Interviewer: The target is a putative zinc ribbon domain-containing protein from Archaea: MVDCESCGMPMEKLGDFGGGKMENRFCVHCCDGEGNLKSREEVRSGMARFMMSPEGETMLGRKIESIEEAEKLAEAHMSNMPAWKD

The starting design is a 91-residue minibinder: GKILEKFLKELEKAESLEEIARVFRKVLKRLREVLEKMGKPLNVPPFVFAGLYKQVRKRGKVSEEEIAELKQMLRGLIKIARREEEKEKAQ

What is the site like?

Designer: It includes the target's Cys7 to Pro10 stretch and helices bearing nonpolar residues such as Phe50, Met59 and Leu60, along with polar Glu55, His77 and Asn80. Every structure and outcome here is a prediction, with no measurement behind it.

Interviewer: The first trial is L28W, in the binder's second helix. What does Leu28 touch, and what happens?

Designer: Its contacts are unknown, since the starting design cannot be placed reliably. Predicted affinity rises, and this variant becomes the parent sequence, the best so far, on which edits are made. Trp28 rests against target Met9 and Pro10, so its broad ring probably provides an anchor.

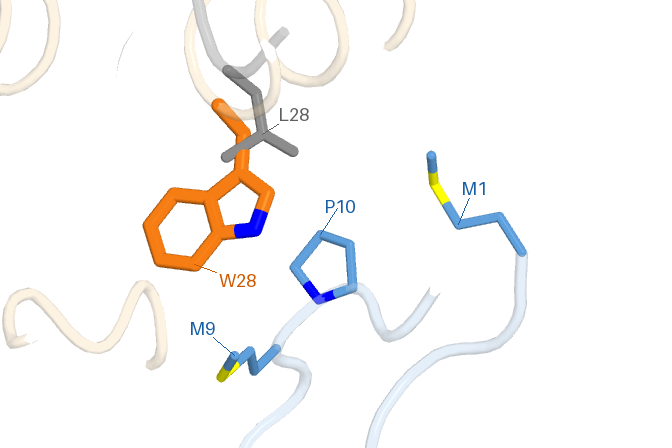
L28W near target Met1, Met9 and Pro10, with the old side chain gray, the new one orange and target residues blue. Only one of the repeated predictions is pictured each time, with dashes for its possible hydrogen bonds; the text follows the consensus of the predictions, so the two can differ.

Interviewer: What about L42V? This binder loop leucine touches target Met9, and its backbone hydrogen-bonds to target His29.

Designer: Predicted affinity holds about level, so Leu42 stays. Valine makes the same contacts, suggesting that a shorter nonpolar side chain suffices.

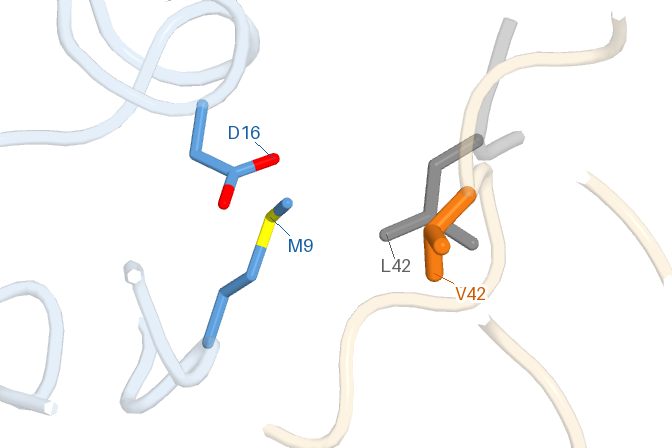
L42V with target Met9 and Asp16.

Interviewer: In the same loop, P45V replaces a proline lying against target Phe50.

Designer: Predicted affinity falls. Valine still meets Phe50, and binder Lys54 and Gln55 gain target Asp3 and Asn80. However, binder Pro46, Phe47 and Val48 lose target Met9, Met51 and Leu60, respectively. Branching close to the backbone may shift the loop.

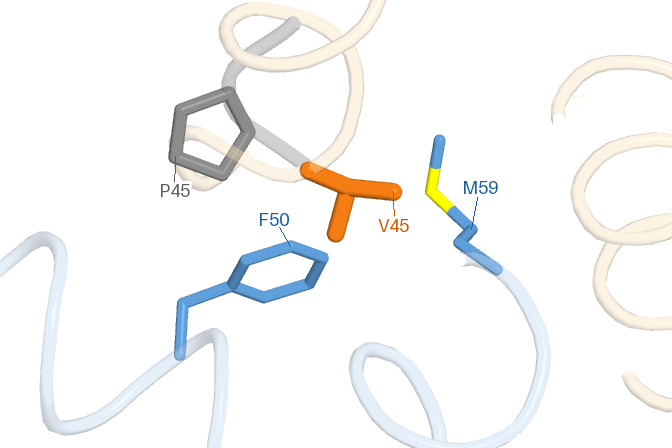
P45V with target Phe50 and Met59.

Interviewer: And P45Q, at that same proline beside target Phe50?

Designer: Here predicted affinity rises, and Gln45 joins the parent sequence. It also lies against Phe50, so that contact alone doesn't explain the gain. Its unbranched stem and polar tip may suit this spot.

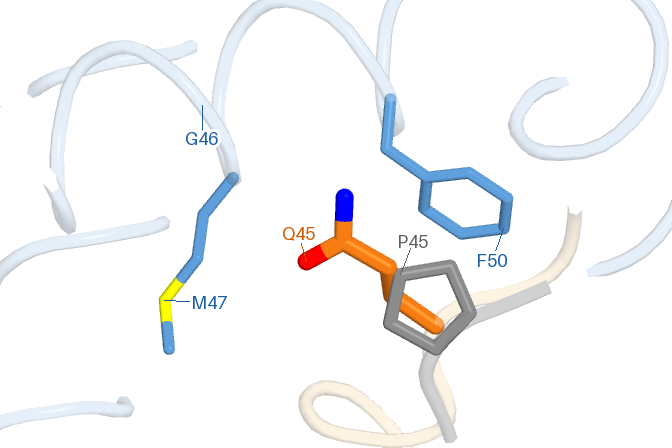
P45Q with target Gly46, Met47 and Phe50.

Interviewer: Q45M then exchanges that glutamine on target Phe50 for methionine.

Designer: There is a fall in predicted affinity. Methionine only grazes target His29 and Phe50, and binder Val44 loses Phe50. Since methionine is similarly long, glutamine's amide probably matters.

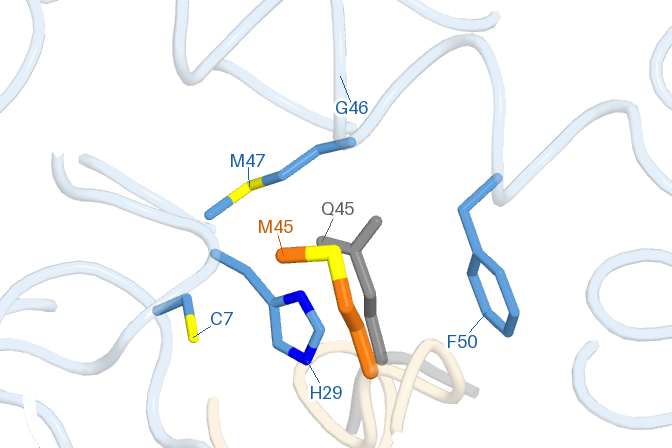
Q45M with target Cys7, His29, Gly46, Met47 and Phe50.

Interviewer: In the binder's fourth helix, Leu77 contacts target Met59. What does L77Y do?

Designer: Predicted affinity falls, although tyrosine keeps that contact. The contacts offer no explanation; perhaps the larger, more polar ring fits less comfortably.

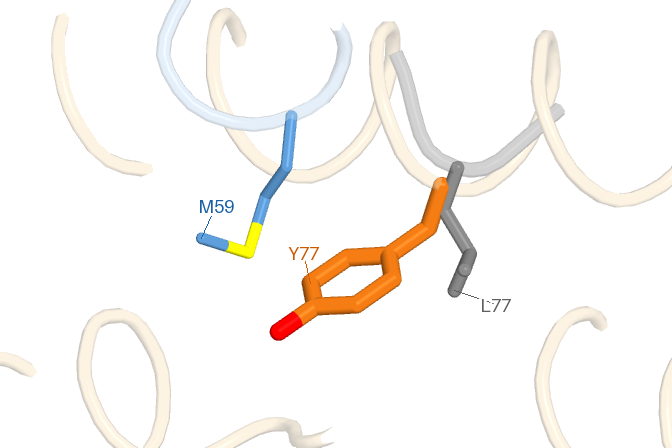
L77Y with target Met59.

Interviewer: P46I changes the binder loop proline that sits against target Met9.

Designer: Predicted affinity falls sharply, and the binder no longer has a dependable placement. Proline's ring restricts the backbone, which may hold the loop in a shape that fits the target.

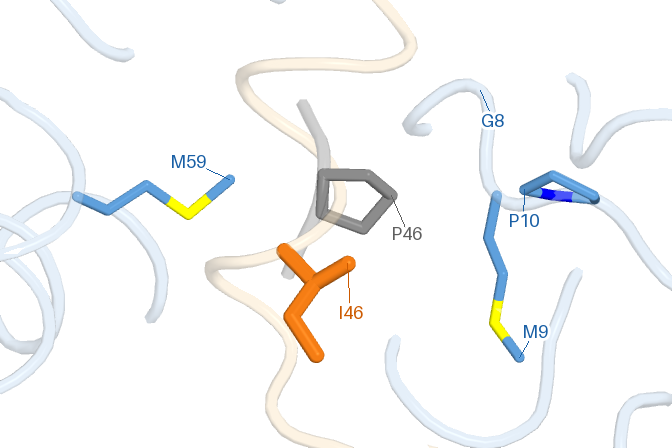
P46I with target Gly8, Met9, Pro10 and Met59.

Interviewer: Next is F47E, in the binder's third helix. Phe47 nestles among target Cys7, Met47, Phe50, Met51, Ala74 and His77.

Designer: With glutamate, predicted affinity falls. It retains target Cys7, Met47 and His77, with a backbone hydrogen bond to the histidine, but loses the rest. Binder Val48 also stops packing against His77. A charge is probably costly in this largely nonpolar pocket.

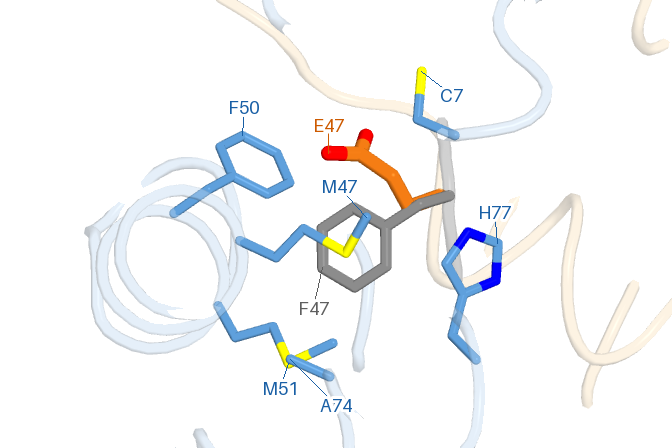
F47E with target Cys7, Met47, Phe50, Met51, Ala74 and His77.

Interviewer: How about I80R? Ile80, in the binder's fourth helix, leans on target Glu55 and Thr58.

Designer: The fall in predicted affinity is large, and no trustworthy arrangement remains. Arginine could in principle pair with Glu55, but this position seems to need compact nonpolar packing.

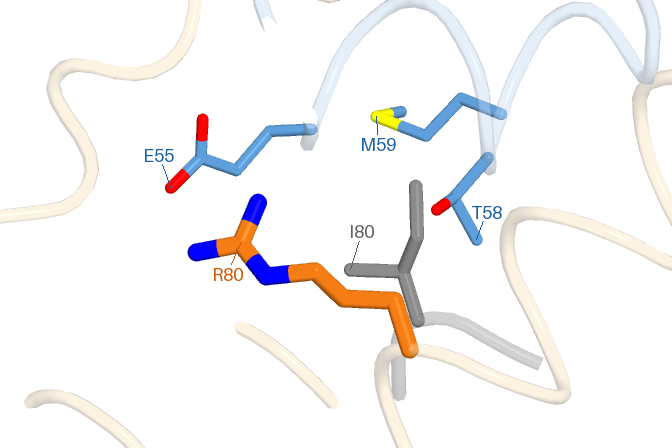
I80R with target Glu55, Thr58 and Met59.

Interviewer: F24P replaces a ring in the binder's second helix that touches target Pro10.

Designer: Predicted affinity falls steeply, leaving the binder's position uncertain. Proline removes the aromatic surface and lacks the backbone hydrogen-bond donor a helix uses; either could be responsible.

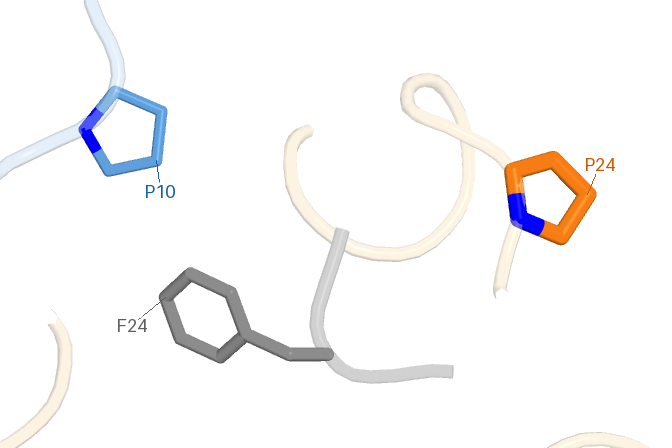
F24P, laid onto the earlier design's pose, with target Pro10.

Interviewer: Gln55, in the binder's third helix, contacts target Asn80. What comes of Q55S?

Designer: Predicted affinity is essentially unchanged, and the parent sequence keeps glutamine. Serine hardly reaches Asn80, which suggests that glutamine's contact contributes little.

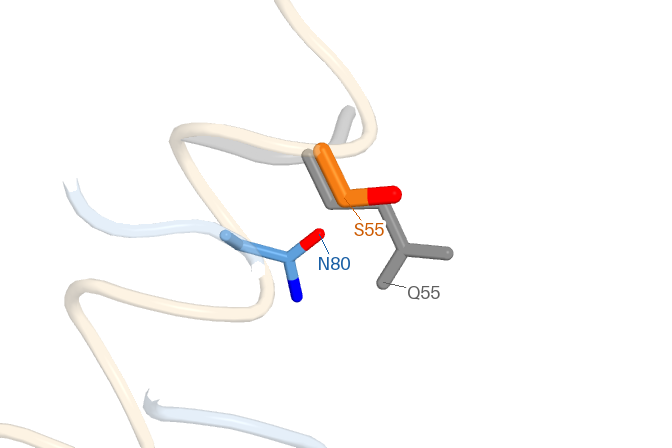
Q55S with target Asn80.

Interviewer: And M73F, in the binder's fourth helix, where methionine just brushes target Met59?

Designer: Predicted affinity rises, so the edit is carried forward. Phe73 presses against target Met59, Leu60 and His77, probably filling space that methionine leaves open. Binder Ala50 gains target Met81, while binder Trp28 and Val48 lose target Met9 and Met51, respectively.

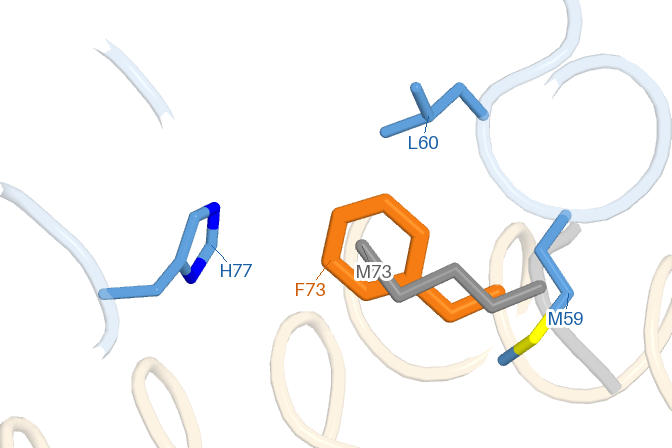
M73F with target Met59, Leu60 and His77.

Interviewer: V48P is in the binder's third helix. Val48 touches target Met59, Leu60 and His77, and its backbone hydrogen-bonds to that histidine.

Designer: That brings a fall in predicted affinity. Proline keeps only Leu60. Binder Gly51 gains a backbone hydrogen bond to His77, but binder Ala50, Gln55 and Phe73 lose target Met81, Asn80 and His77, respectively. Proline's missing amide hydrogen may force the helix to sit differently.

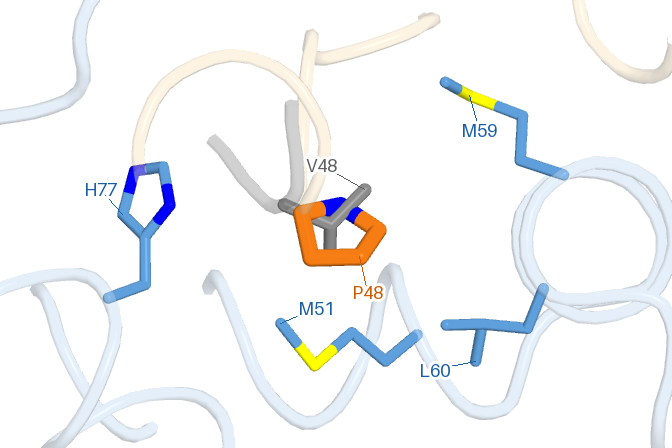
V48P with target Met51, Met59, Leu60 and His77.

Interviewer: Q55K returns to the binder glutamine beside target Asn80.

Designer: Predicted affinity rises greatly, and Lys55 enters the parent sequence. It still contacts Asn80, while in the binder loop Asn43 gains target Glu55, and Pro46 gains target Cys7 and Gly8. Given serine's indifference, positive charge may help against this acidic target, but no salt bridge from Lys55 appears, so the cause is uncertain.

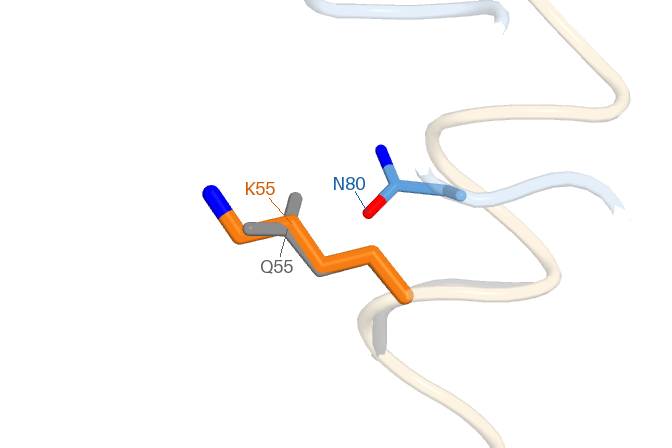
Q55K with target Asn80.

Interviewer: Arg83, in the binder's fourth helix, hydrogen-bonds to target Thr58. What happens with R83A?

Designer: Predicted affinity scarcely moves, and Arg83 stays. Alanine has no lasting contact with the target, so the bond seems dispensable, perhaps because water can replace it.

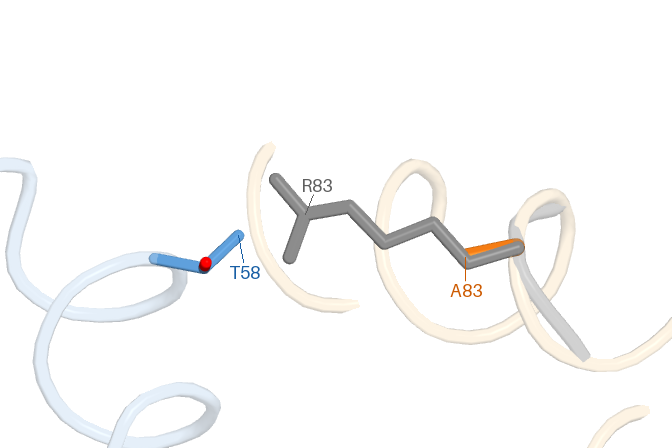
R83A with target Thr58.

Interviewer: And F49A? Phe49, in the binder's third helix, only skims target Met59.

Designer: Predicted affinity falls a long way. Alanine makes no consistent target contact. Binder Leu42 loses target Met9, and binder Asn43 and Val44 lose target Glu55. New contacts don't compensate: Leu42's backbone bonds to target His29, and binder Val48 and Ile80 reach target Met51 and Met59, respectively. The ring may brace the loop from within the binder.

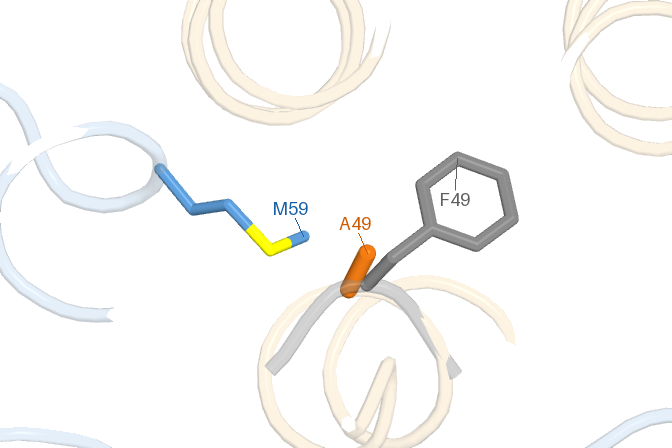
F49A with target Met59.

Interviewer: F49L puts leucine in place of that same ring near target Met59.

Designer: Again predicted affinity falls heavily. Leucine has no stable target contact, and the same loop contacts with target Met9 and Glu55 disappear. Supporting the loop apparently takes phenylalanine's size or shape as well as its nonpolar character.

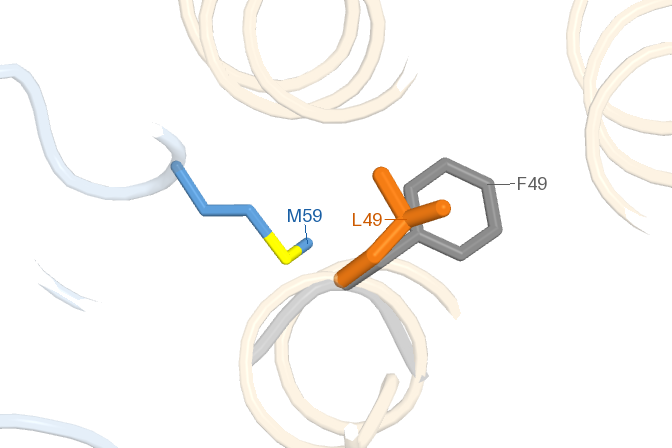
F49L with target Met59.

Interviewer: Which design comes out best overall?

Designer: The one carrying L28W/P45Q/Q55K/M73F, with a confidently modelled interface and predicted affinity far above the start: GKILEKFLKELEKAESLEEIARVFRKVWKRLREVLEKMGKPLNVQPFVFAGLYKKVRKRGKVSEEEIAELKQFLRGLIKIARREEEKEKAQ

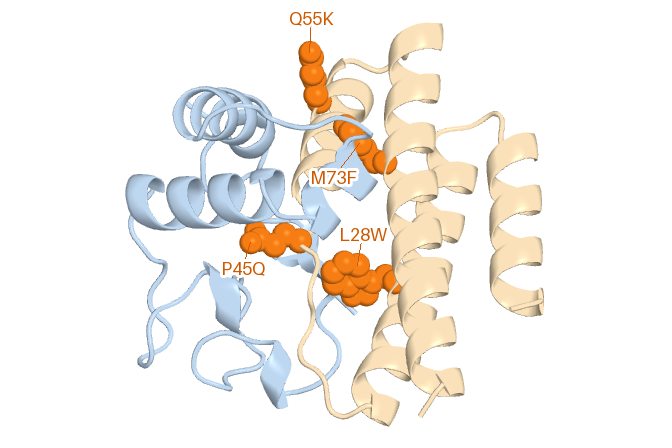
The whole final complex, with the target pale blue, the binder pale orange and side chains that differ from the start as orange spheres.

Interviewer: So what does this target want from a binder?

Designer: The predictions favor a nonpolar core, with binder Phe47 in the pocket around target Met47 and Phe50, and binder Val48 and Phe73 against target Met59, Leu60 and His77. Around that, they favor aromatic rings at binder positions 24 and 28 over target Pro10, compact binder Ile80 by target Glu55 and Thr58, and leucine over tyrosine at binder position 77.

Among polar binder residues, they favor Lys55 beside target Asn80, and Gln45, which in the final model hydrogen-bonds to the backbone of target Gly46. Binder positions 42 and 83 tolerate the smaller residues tried.

They also favor keeping binder Pro46 and Phe49, which probably shape the loop, even though Phe49 hardly meets the target. On the binder, they argue against glutamate at 47, arginine at 80, valine or methionine at 45, and proline at helical positions 24 and 48.